Designing a minibinder against a Burkholderia cupin

The surface the binder covers is a largely hydrophobic face of β-sheet on a cupin from Burkholderia, with an exposed strand along one edge and charged residues around the rim. The binder, an 89-residue miniprotein, lays its own short strand beside that edge and rests its first and third helices on the face. All structures and binding effects described here are computed, and none has been measured.

Target sequence: MGAAAGHDAHRPKSIAAGVAPKKMLPFIVRPPHDFAASTFREHDGEEFLFVHKGRIEIEFPNETVQLKAGDSVYFNALIPHRTRSLGTTQAEILVIVSHED

Starting binder sequence: MSEIKIVKNSEFAEILAEFALVVLRLKEDDMSREEANEMLERFRETLKEIVKESKDSNDETTQIFVEFFERLMELLEELLEELKQEKKQ

Predicted structure:
């Protein structure tokens, strides 16, 4: 019932970028504080991640990286990754996903 | 792993923070088109300067980010064009 009404039909942040070219989509993500509430993701293309607010931890299969506001990471998005907020501040990160095809 | 490129406390942080705020406010419909246009134009011009200053770098990681920034400038041009189209005729 709610899934049909509230699914991905509206993604307003991607309307301008997602409609015209299909190369890059910017998102603002607010990771949870607990990895149990975050899942590993992987997708085609590349991902640029910039920490706008707070601190985060990104877990990759072979390493874990902590980033604070002002830090960035750029990686092949097929690498499994998951992110969480650190400390008491809800982190906000700018994520730009690119597609090659 | 060379497939993961980390940039700490870079000189780009302030400009990226400005872009993040524009994206956030546009998502929340909390920014006028004129204000968005001004901020995105400044971001695009700053990226252009960064790419120009970094093109001569011999560092492989820097060249990868330059290539990414060039693609990001294309996204910004599309956003700016959409903002200038006041209405669809």
């Amino acid at each position: 019932m709610g899934a049909a009404a509230g699914h991905d039909a509206h993604r307003p942040k991607s309307i301008a970028a997602g409609v015209a070219p299909k190369k890059m989509l910017p998102f603002i993500v607010r990771p949870p504080h607990d990895f149990a509430a975050s899942t590993f993701r992987e997708h085609d293309g590349e991902e640029f991640l910039f920490v706008h607010k707070g601190r985060i931890e990104i877990e990759f299969p072979n390493e874990t990286v902590q980033l604070k506001a002002g830090d960035s990471v750029y990686f092949n998005a097929l690498i499994p990754h998951r992110t969480r907020s650190l400390g008491t501040t809800q982190a906000e990160i700018l994520v730009i996903v690119s597609h090659e095809d | 792993m060379s497939e993961i490129k980390i940039v700490k406390n870079s000189e780009f942080a302030e400009i990226l923070a400005e872009f993040a705020l524009v994206v956030l406010r546009l998502k929340e419909d909390d920014m006028s088109r004129e204000e968005a246009n001004e901020m995105l134009e400044r971001f695009r011009e700053t990226l252009k300067e960064i790419v120009k200053e970094s093109k001569d770098s011999n560092d492989e990681t820097t060249q990868i980010f330059v290539e990414f920034f060039e693609r990001l400038m294309e996204l910004l041009e599309e956003l700016l064009e959409e903002l200038k189209q006041e209405k669809k005729q």

The target's edge strand includes Ser72 and Tyr74, and its face includes Phe48, Phe50, Leu94 and Ile96. Each variant is made from the best design so far and compared with it. Replacements always refer to the binder.

The first variant is A13M + A17T, in the first helix. Both alanines lie against the target's Phe50, and Ala13 also meets its Gly70. Predicted affinity is essentially unchanged, and the starting design stays. Met13 additionally reaches the target's Ala69, while Thr17 trades Phe50 for His52. There seems to be room for larger side chains, with no net reward for this pair.

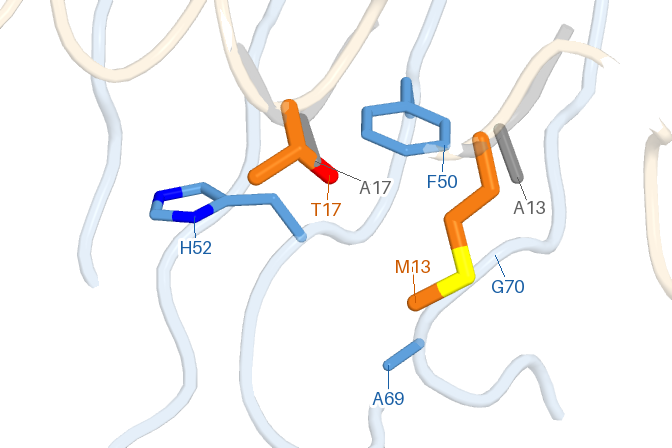
A13M + A17T beside the target's Phe50, His52, Ala69 and Gly70, with old side chains in gray, new ones in orange and target residues in blue. In every panel, a dashed line is a polar contact in that particular model; the text goes by what most predictions agree on, which may be fewer bonds.

K5F alters the binder's strand, where Lys5 shares a backbone hydrogen bond with the target's Tyr74. Computed binding goes down sharply, and the replacement is dropped. The binder can no longer be placed with confidence. Phenylalanine can form the same backbone bond, so the contacts do not explain the loss.

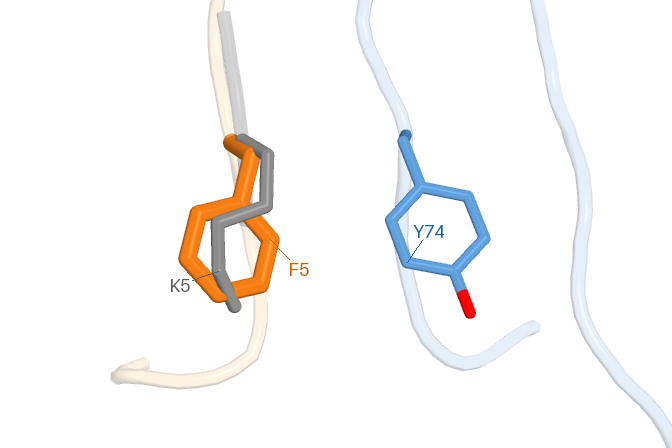
K5F next to the target's Tyr74.

Farther along the strand, V7H replaces a valine whose backbone pairs with the target's Ser72. This variant comes out far behind in the prediction and is set aside. No reliable complex emerges, perhaps because a polar ring fits poorly where the strand meets the hydrophobic face.

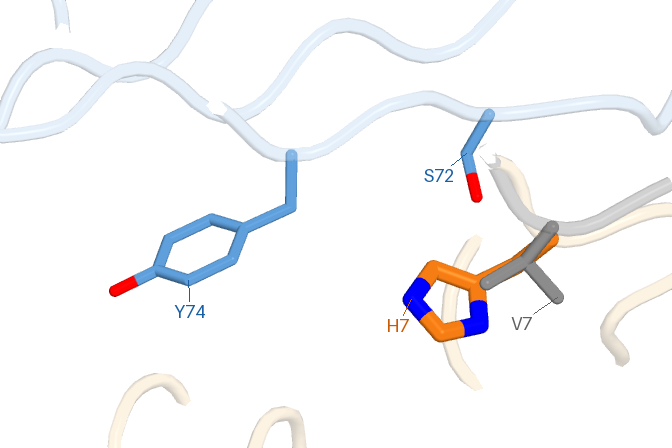
V7H with the target's Ser72 and Tyr74.

In E3M + L16F, the binder's Glu3 only grazes the target near Asn76 and Ile79, whereas Leu16 sits against the target's Phe48 and Phe50. Predicted affinity falls steeply, so neither replacement is kept. The binding arrangement becomes uncertain. A rigid ring at 16 might crowd the two target phenylalanines, though its effect cannot be separated from that of Met3.

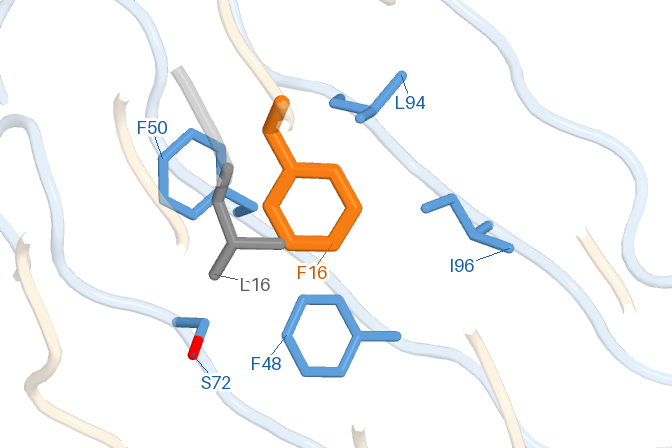
L16F among the target's Phe48, Phe50, Leu94 and Ile96.

K8L acts just after the strand. The binder's Lys8 forms a salt bridge with the target's Asp71 and a hydrogen bond to the backbone of its Gln66. The result is a large decrease in predicted affinity, and lysine stays. The model finds no dependable placement. Leucine's side chain can supply neither interaction, which suggests that this spot needs a polar, probably positive, partner.

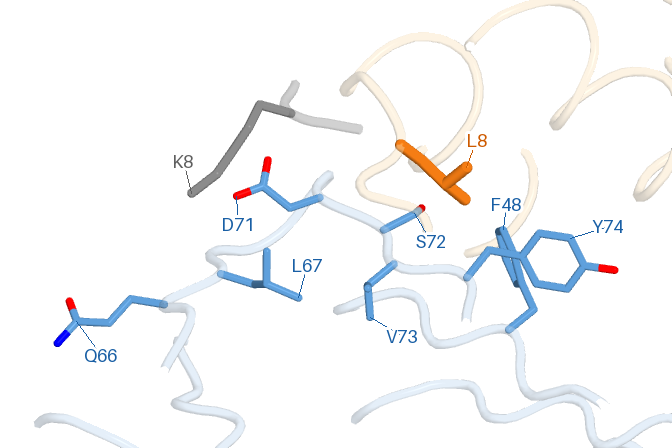
K8L laid onto the earlier design's pose, near the target's Gln66 and Asp71.

Next is K27R + E78K. The binder's Lys27 touches the target's Lys13 and lies near the like charge of its Arg30, while Glu78, in the third helix, has no lasting contact. Computed binding goes down a long way, and the pair is discarded. The complex is left poorly defined. Added positive charge may be unwelcome near the target's basic residues, but either replacement could be responsible.

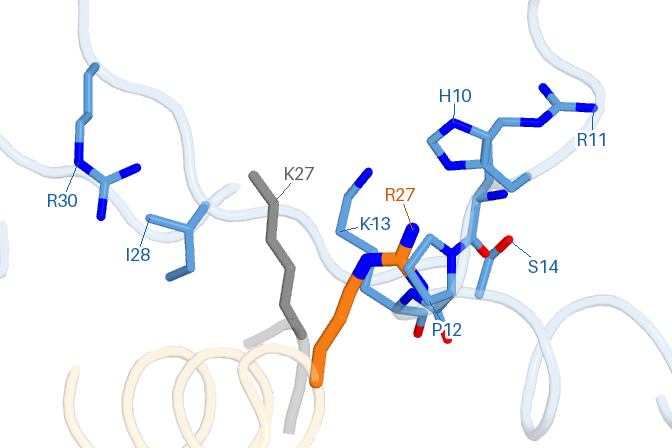
K27R laid onto the earlier design's pose, near the target's Lys13, Ile28 and Arg30.

A20F + R71N changes both contacting helices. The binder's Ala20 touches the target's His52 and Leu94. Its Arg71 rests on the target's Met24, forms a salt bridge with Glu46 and hydrogen-bonds to Tyr74. Predicted affinity holds about level, and the starting design remains. The binder settles differently, with Phe20 against the target's Met24, Pro26, Leu94 and Ile96, and Asn71 only brushing Met24. New hydrophobic contact may offset the lost polar bonds.

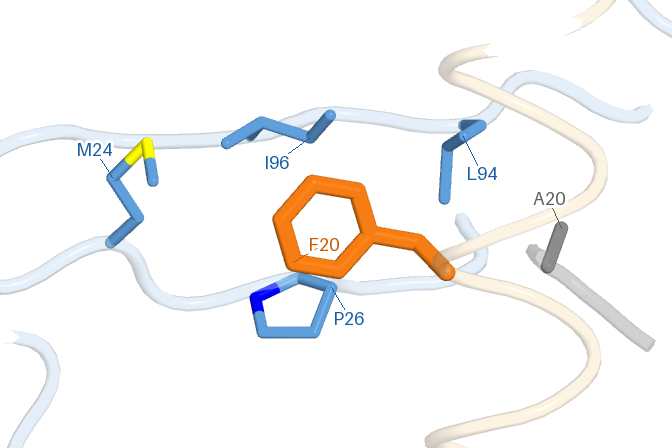
A20F with the target's Met24, Pro26, Leu94 and Ile96, the old binder laid onto the new pose.

K8Q + N9S + A13I involves the binder's Lys8 and Asn9, which both bond to the target's Asp71, and its Ala13, beside the target's Phe50 and Gly70. Predicted affinity decreases greatly, and all three are dropped. The binder's position cannot be settled. Losing the charge at 8 would fit the K8L result, although the other replacements may contribute.

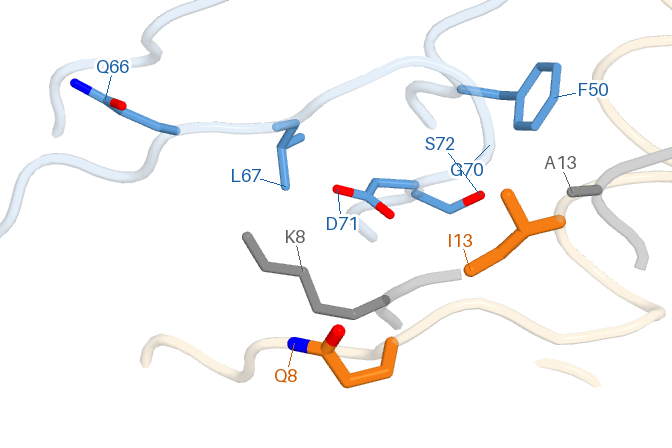
A13I and K8Q laid onto the earlier design's pose, near the target's Phe50, Gly70 and Asp71.

In E3R + F65P + E78D, the main contact at stake is between the binder's Phe65 and the target's Phe48, since Glu3 touches only lightly and Glu78 has no regular partner. Computed binding hardly moves, and nothing is adopted. Arg3 and Asp78 remain peripheral. Pro65 meets the target's Tyr74, and the binder's Ile64 takes over contact with Phe48. That may explain the tolerance, though proline usually strains a helix.

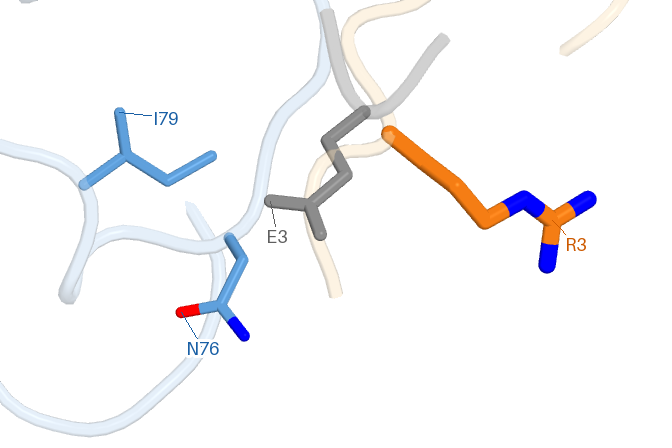
E3R near the target's Asn76 and Ile79.

S10Q replaces a loop serine that just skims the target's Gly70. The prediction shows no real difference, so serine stays. Gln10 finds no consistent partner. The binder's Lys8 loses its hydrogen bond to the target's Gln66, and Asn9 its bond to Asp71, hinting that these two bonds are dispensable.

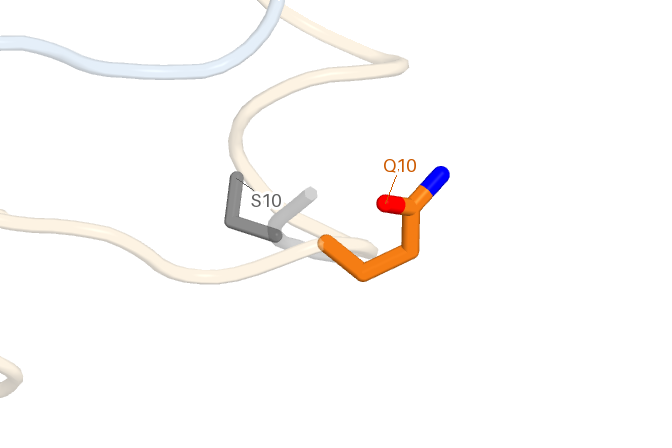
S10Q, with the old binder laid onto the new pose and no target residue close enough to draw.

V7M returns to the strand valine whose backbone pairs with the target's Ser72. Predicted affinity rises, and this becomes the best design so far. Met7 keeps the backbone bond and adds side-chain contact with the target's Phe48, Ser72 and Val73. A long, flexible, nonpolar side chain can apparently reach hydrophobic surface that valine misses and histidine does not suit.

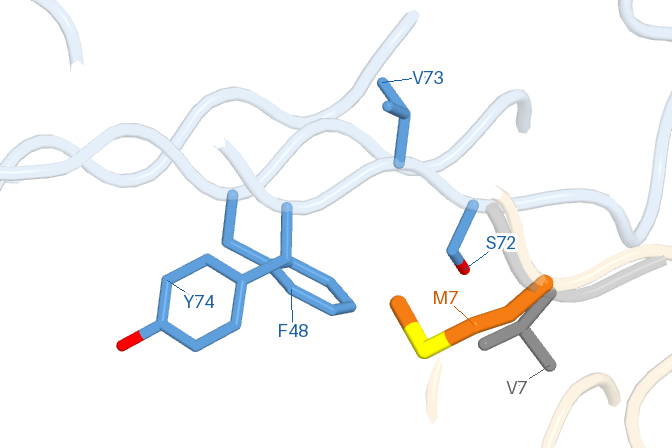
V7M with the target's Phe48, Ser72, Val73 and Tyr74.

M7T + A17M + L75R replaces that methionine, along with Ala17, against the target's Phe50, and Leu75, against its Pro26. The variant comes out far behind in the prediction and is not kept. It yields no trustworthy complex. Threonine is probably too short and polar to do methionine's job, and Arg75 would put charge at a nonpolar contact, but the blame cannot be divided.

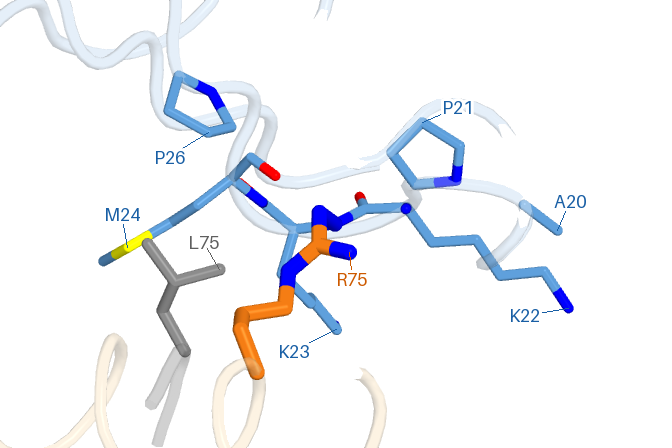
L75R near the target's Lys22, Lys23, Met24 and Pro26.

F68W enlarges a ring in the third helix that lies against the target's Met24, Phe48 and Ile96. Computed binding stays about where it was, and the replacement is not adopted. Trp68 keeps those partners, extends to the target's Tyr74 and Ser98, and hydrogen-bonds to Glu46. The binder also moves, gaining some first-helix contacts and losing others, which may cancel any benefit.

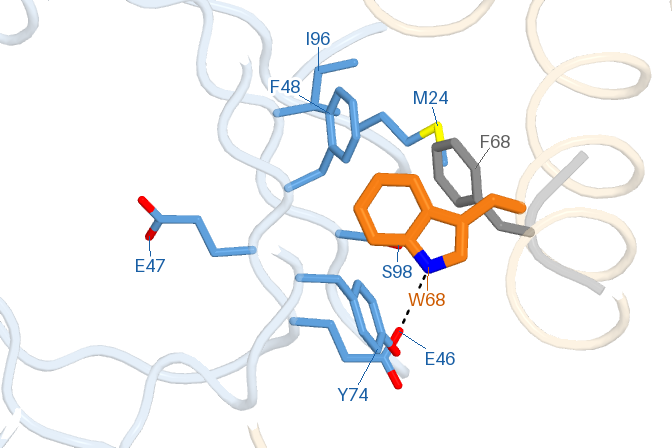
F68W with the target's Met24, Glu46, Phe48, Tyr74 and Ile96, the old binder laid onto the new pose.

K5Y + L24V + F68W combines the same replacement of Phe68 with changes to Lys5, backbone-paired with the target's Tyr74, and Leu24, which touches its Ile28. Predicted affinity increases, and all three are carried forward. Tyr5 keeps the backbone bond and lies against Tyr74, Val24 touches the target's Phe27 as well as Ile28, and Trp68 again spreads across the face. Since tryptophan alone made no difference, the gain probably needs at least one of the others. The K5F loss evidently reflects no general ban on rings at 5, though the contacts leave the contrast unexplained.

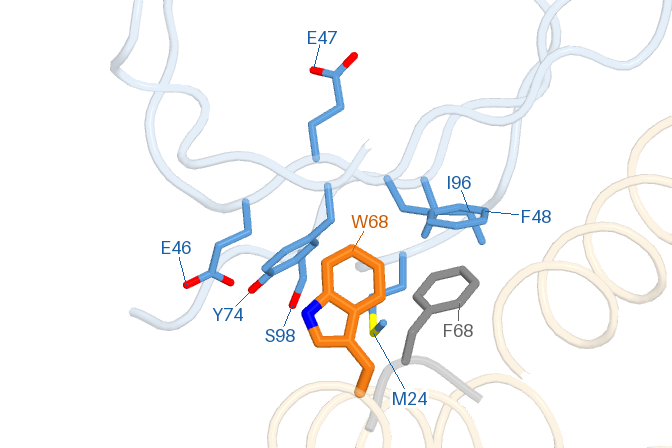
F68W among the target's Met24, Glu46, Phe48, Tyr74, Ile96 and Ser98.

Next comes K27A + D59E + R71K. The binder's Lys27 now touches the target's Ala16 and hydrogen-bonds to the backbone of Pro26, while Asp59 has no regular partner. The binder's Arg71 rests on the target's Met24, forms salt bridges with Glu46 and Glu100, and hydrogen-bonds to Ser98. Computed binding goes down, and the set is dropped. Ala27 loses touch with the target and Lys71 retains only Met24, so lost polar bonds at either position are a plausible cause.

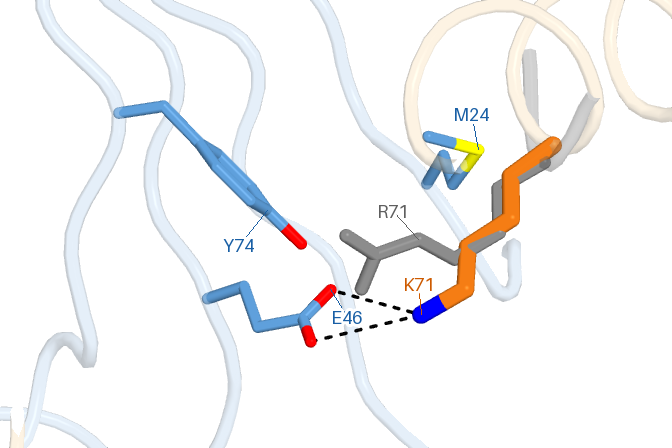
R71K near the target's Met24, Glu46 and Tyr74, the old binder laid onto the new pose.

A20G + R71K pairs the same arginine replacement with one at Ala20, which sits against the target's Pro26 and Leu94. Predicted affinity falls, leaving the best design so far in place. Gly20 makes only faint contact, and Lys71 keeps the target's Met24, Ser98 and Glu100 but misses Glu46. Arginine's broad charged group may span this site better, yet glycine also removes packing and tends to loosen helices, so neither is singled out.

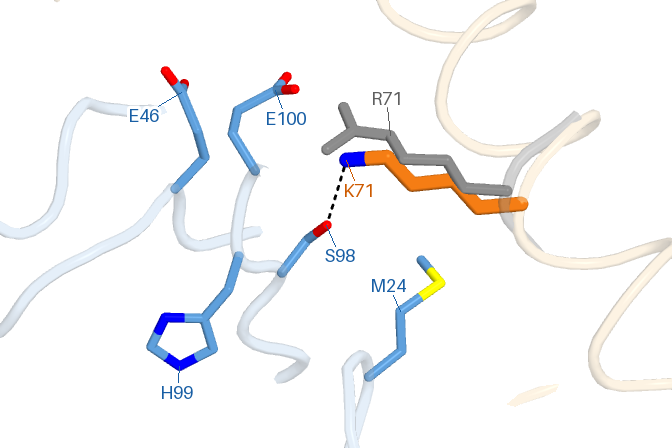
R71K with the target's Met24, Glu46, Ser98 and Glu100.

E3L + S10N changes the loops flanking the binder's strand. Glu3 now hydrogen-bonds to the target's Asn76, and Ser10 has no lasting contact. This variant comes out ahead in the prediction and becomes the best design so far. Leu3 pairs backbone to backbone with Asn76 and leans on the target's Ile79, while Asn10 remains unengaged. Extended strand pairing with added nonpolar contact is the likelier explanation, although Leu3 is not tested alone.

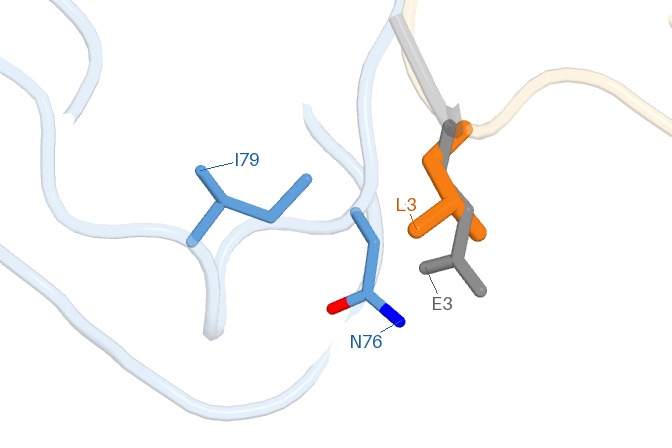
E3L beside the target's Asn76 and Ile79.

E78A shortens a binder glutamate that only brushes the target's Lys22. Predicted affinity is about the same, and glutamate is retained. Ala78 makes glancing contact with the target's Val19 and Pro21, as might be expected of a position at the fringe of the interface.

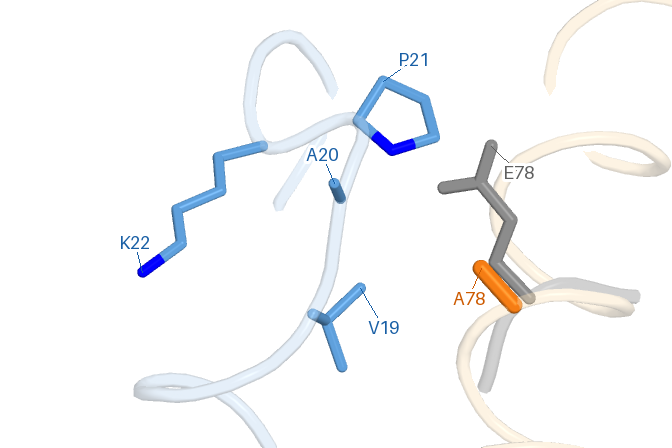
E78A near the target's Val19, Pro21 and Lys22.

In I4Y + L16M + E28V, the binder's Ile4 nestles against the target's Phe60, Phe75 and Ile79, Leu16 against its Phe48 and Ile96, and Glu28 lightly against its Ile28 and Arg30. Computed binding goes down sharply, and none is kept. Tyr4 gives up Ile79 but reaches the target's Val65 and Val73 and hydrogen-bonds to Glu63. Met16 keeps leucine's partners, and Val28 loses contact. These contacts do not account for so large a drop, a reminder that touching more residues need not mean fitting better.

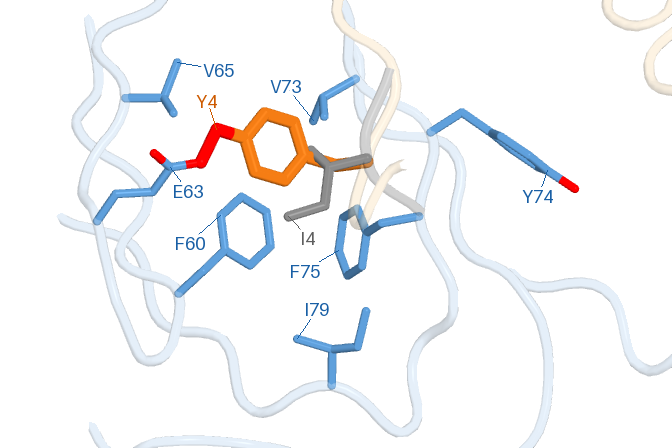
I4Y among the target's Phe60, Glu63, Val65, Phe75 and Ile79.

The best design overall carries E3L + K5Y + V7M + S10N + L24V + F68W. It comes out far ahead of the start in the prediction, with a confidently modelled interface.

Final binder sequence: MSLIYIMKNNEFAEILAEFALVVVRLKEDDMSREEANEMLERFRETLKEIVKESKDSNDETTQIFVEWFERLMELLEELLEELKQEKKQ

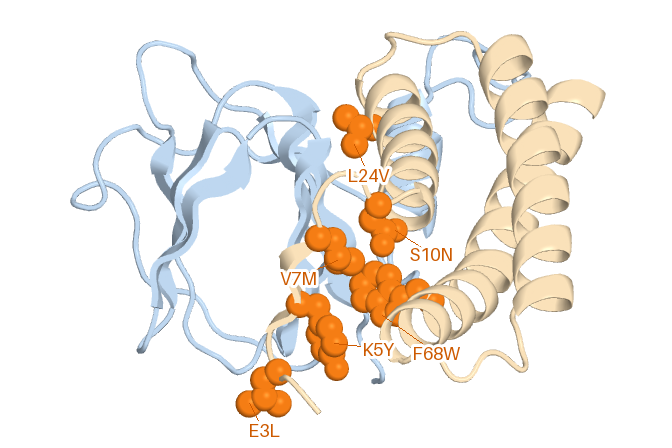
The final complex, with the target in pale blue, the binder in pale orange and side chains that differ from the start as orange spheres.

For this target, the predictions favor a binder strand whose positions 3, 5 and 7 pair with the backbone of the target's Asn76, Tyr74 and Ser72. Methionine at 7 is the one gain traced to a single replacement. Leucine at 3 and tyrosine at 5 belong to favored combinations, isoleucine at 4 sits among the target's Phe60, Phe75 and Ile79, and lysine at 8 supplies a positive charge for its Asp71.

Across the face, the predictions favor nonpolar helix side chains: Leu16 and Trp68 over the target's Phe48 and Ile96, Ala20 against its Pro26 and Leu94, and Val24 by its Phe27 and Ile28. At the rim, they support keeping the binder's Arg71 opposite the target's Glu46, and Lys27 within reach of the Pro26 backbone. Positions 10 and 78 appear to contribute little directly.

The clearest things to avoid, by these predictions, are phenylalanine at 5, histidine at 7 and leucine at 8. Threonine at 7, tyrosine at 4, phenylalanine or methionine at 16, glycine at 20, lysine at 71 and arginine at 75 also deserve caution, though each loses only in combination with other replacements.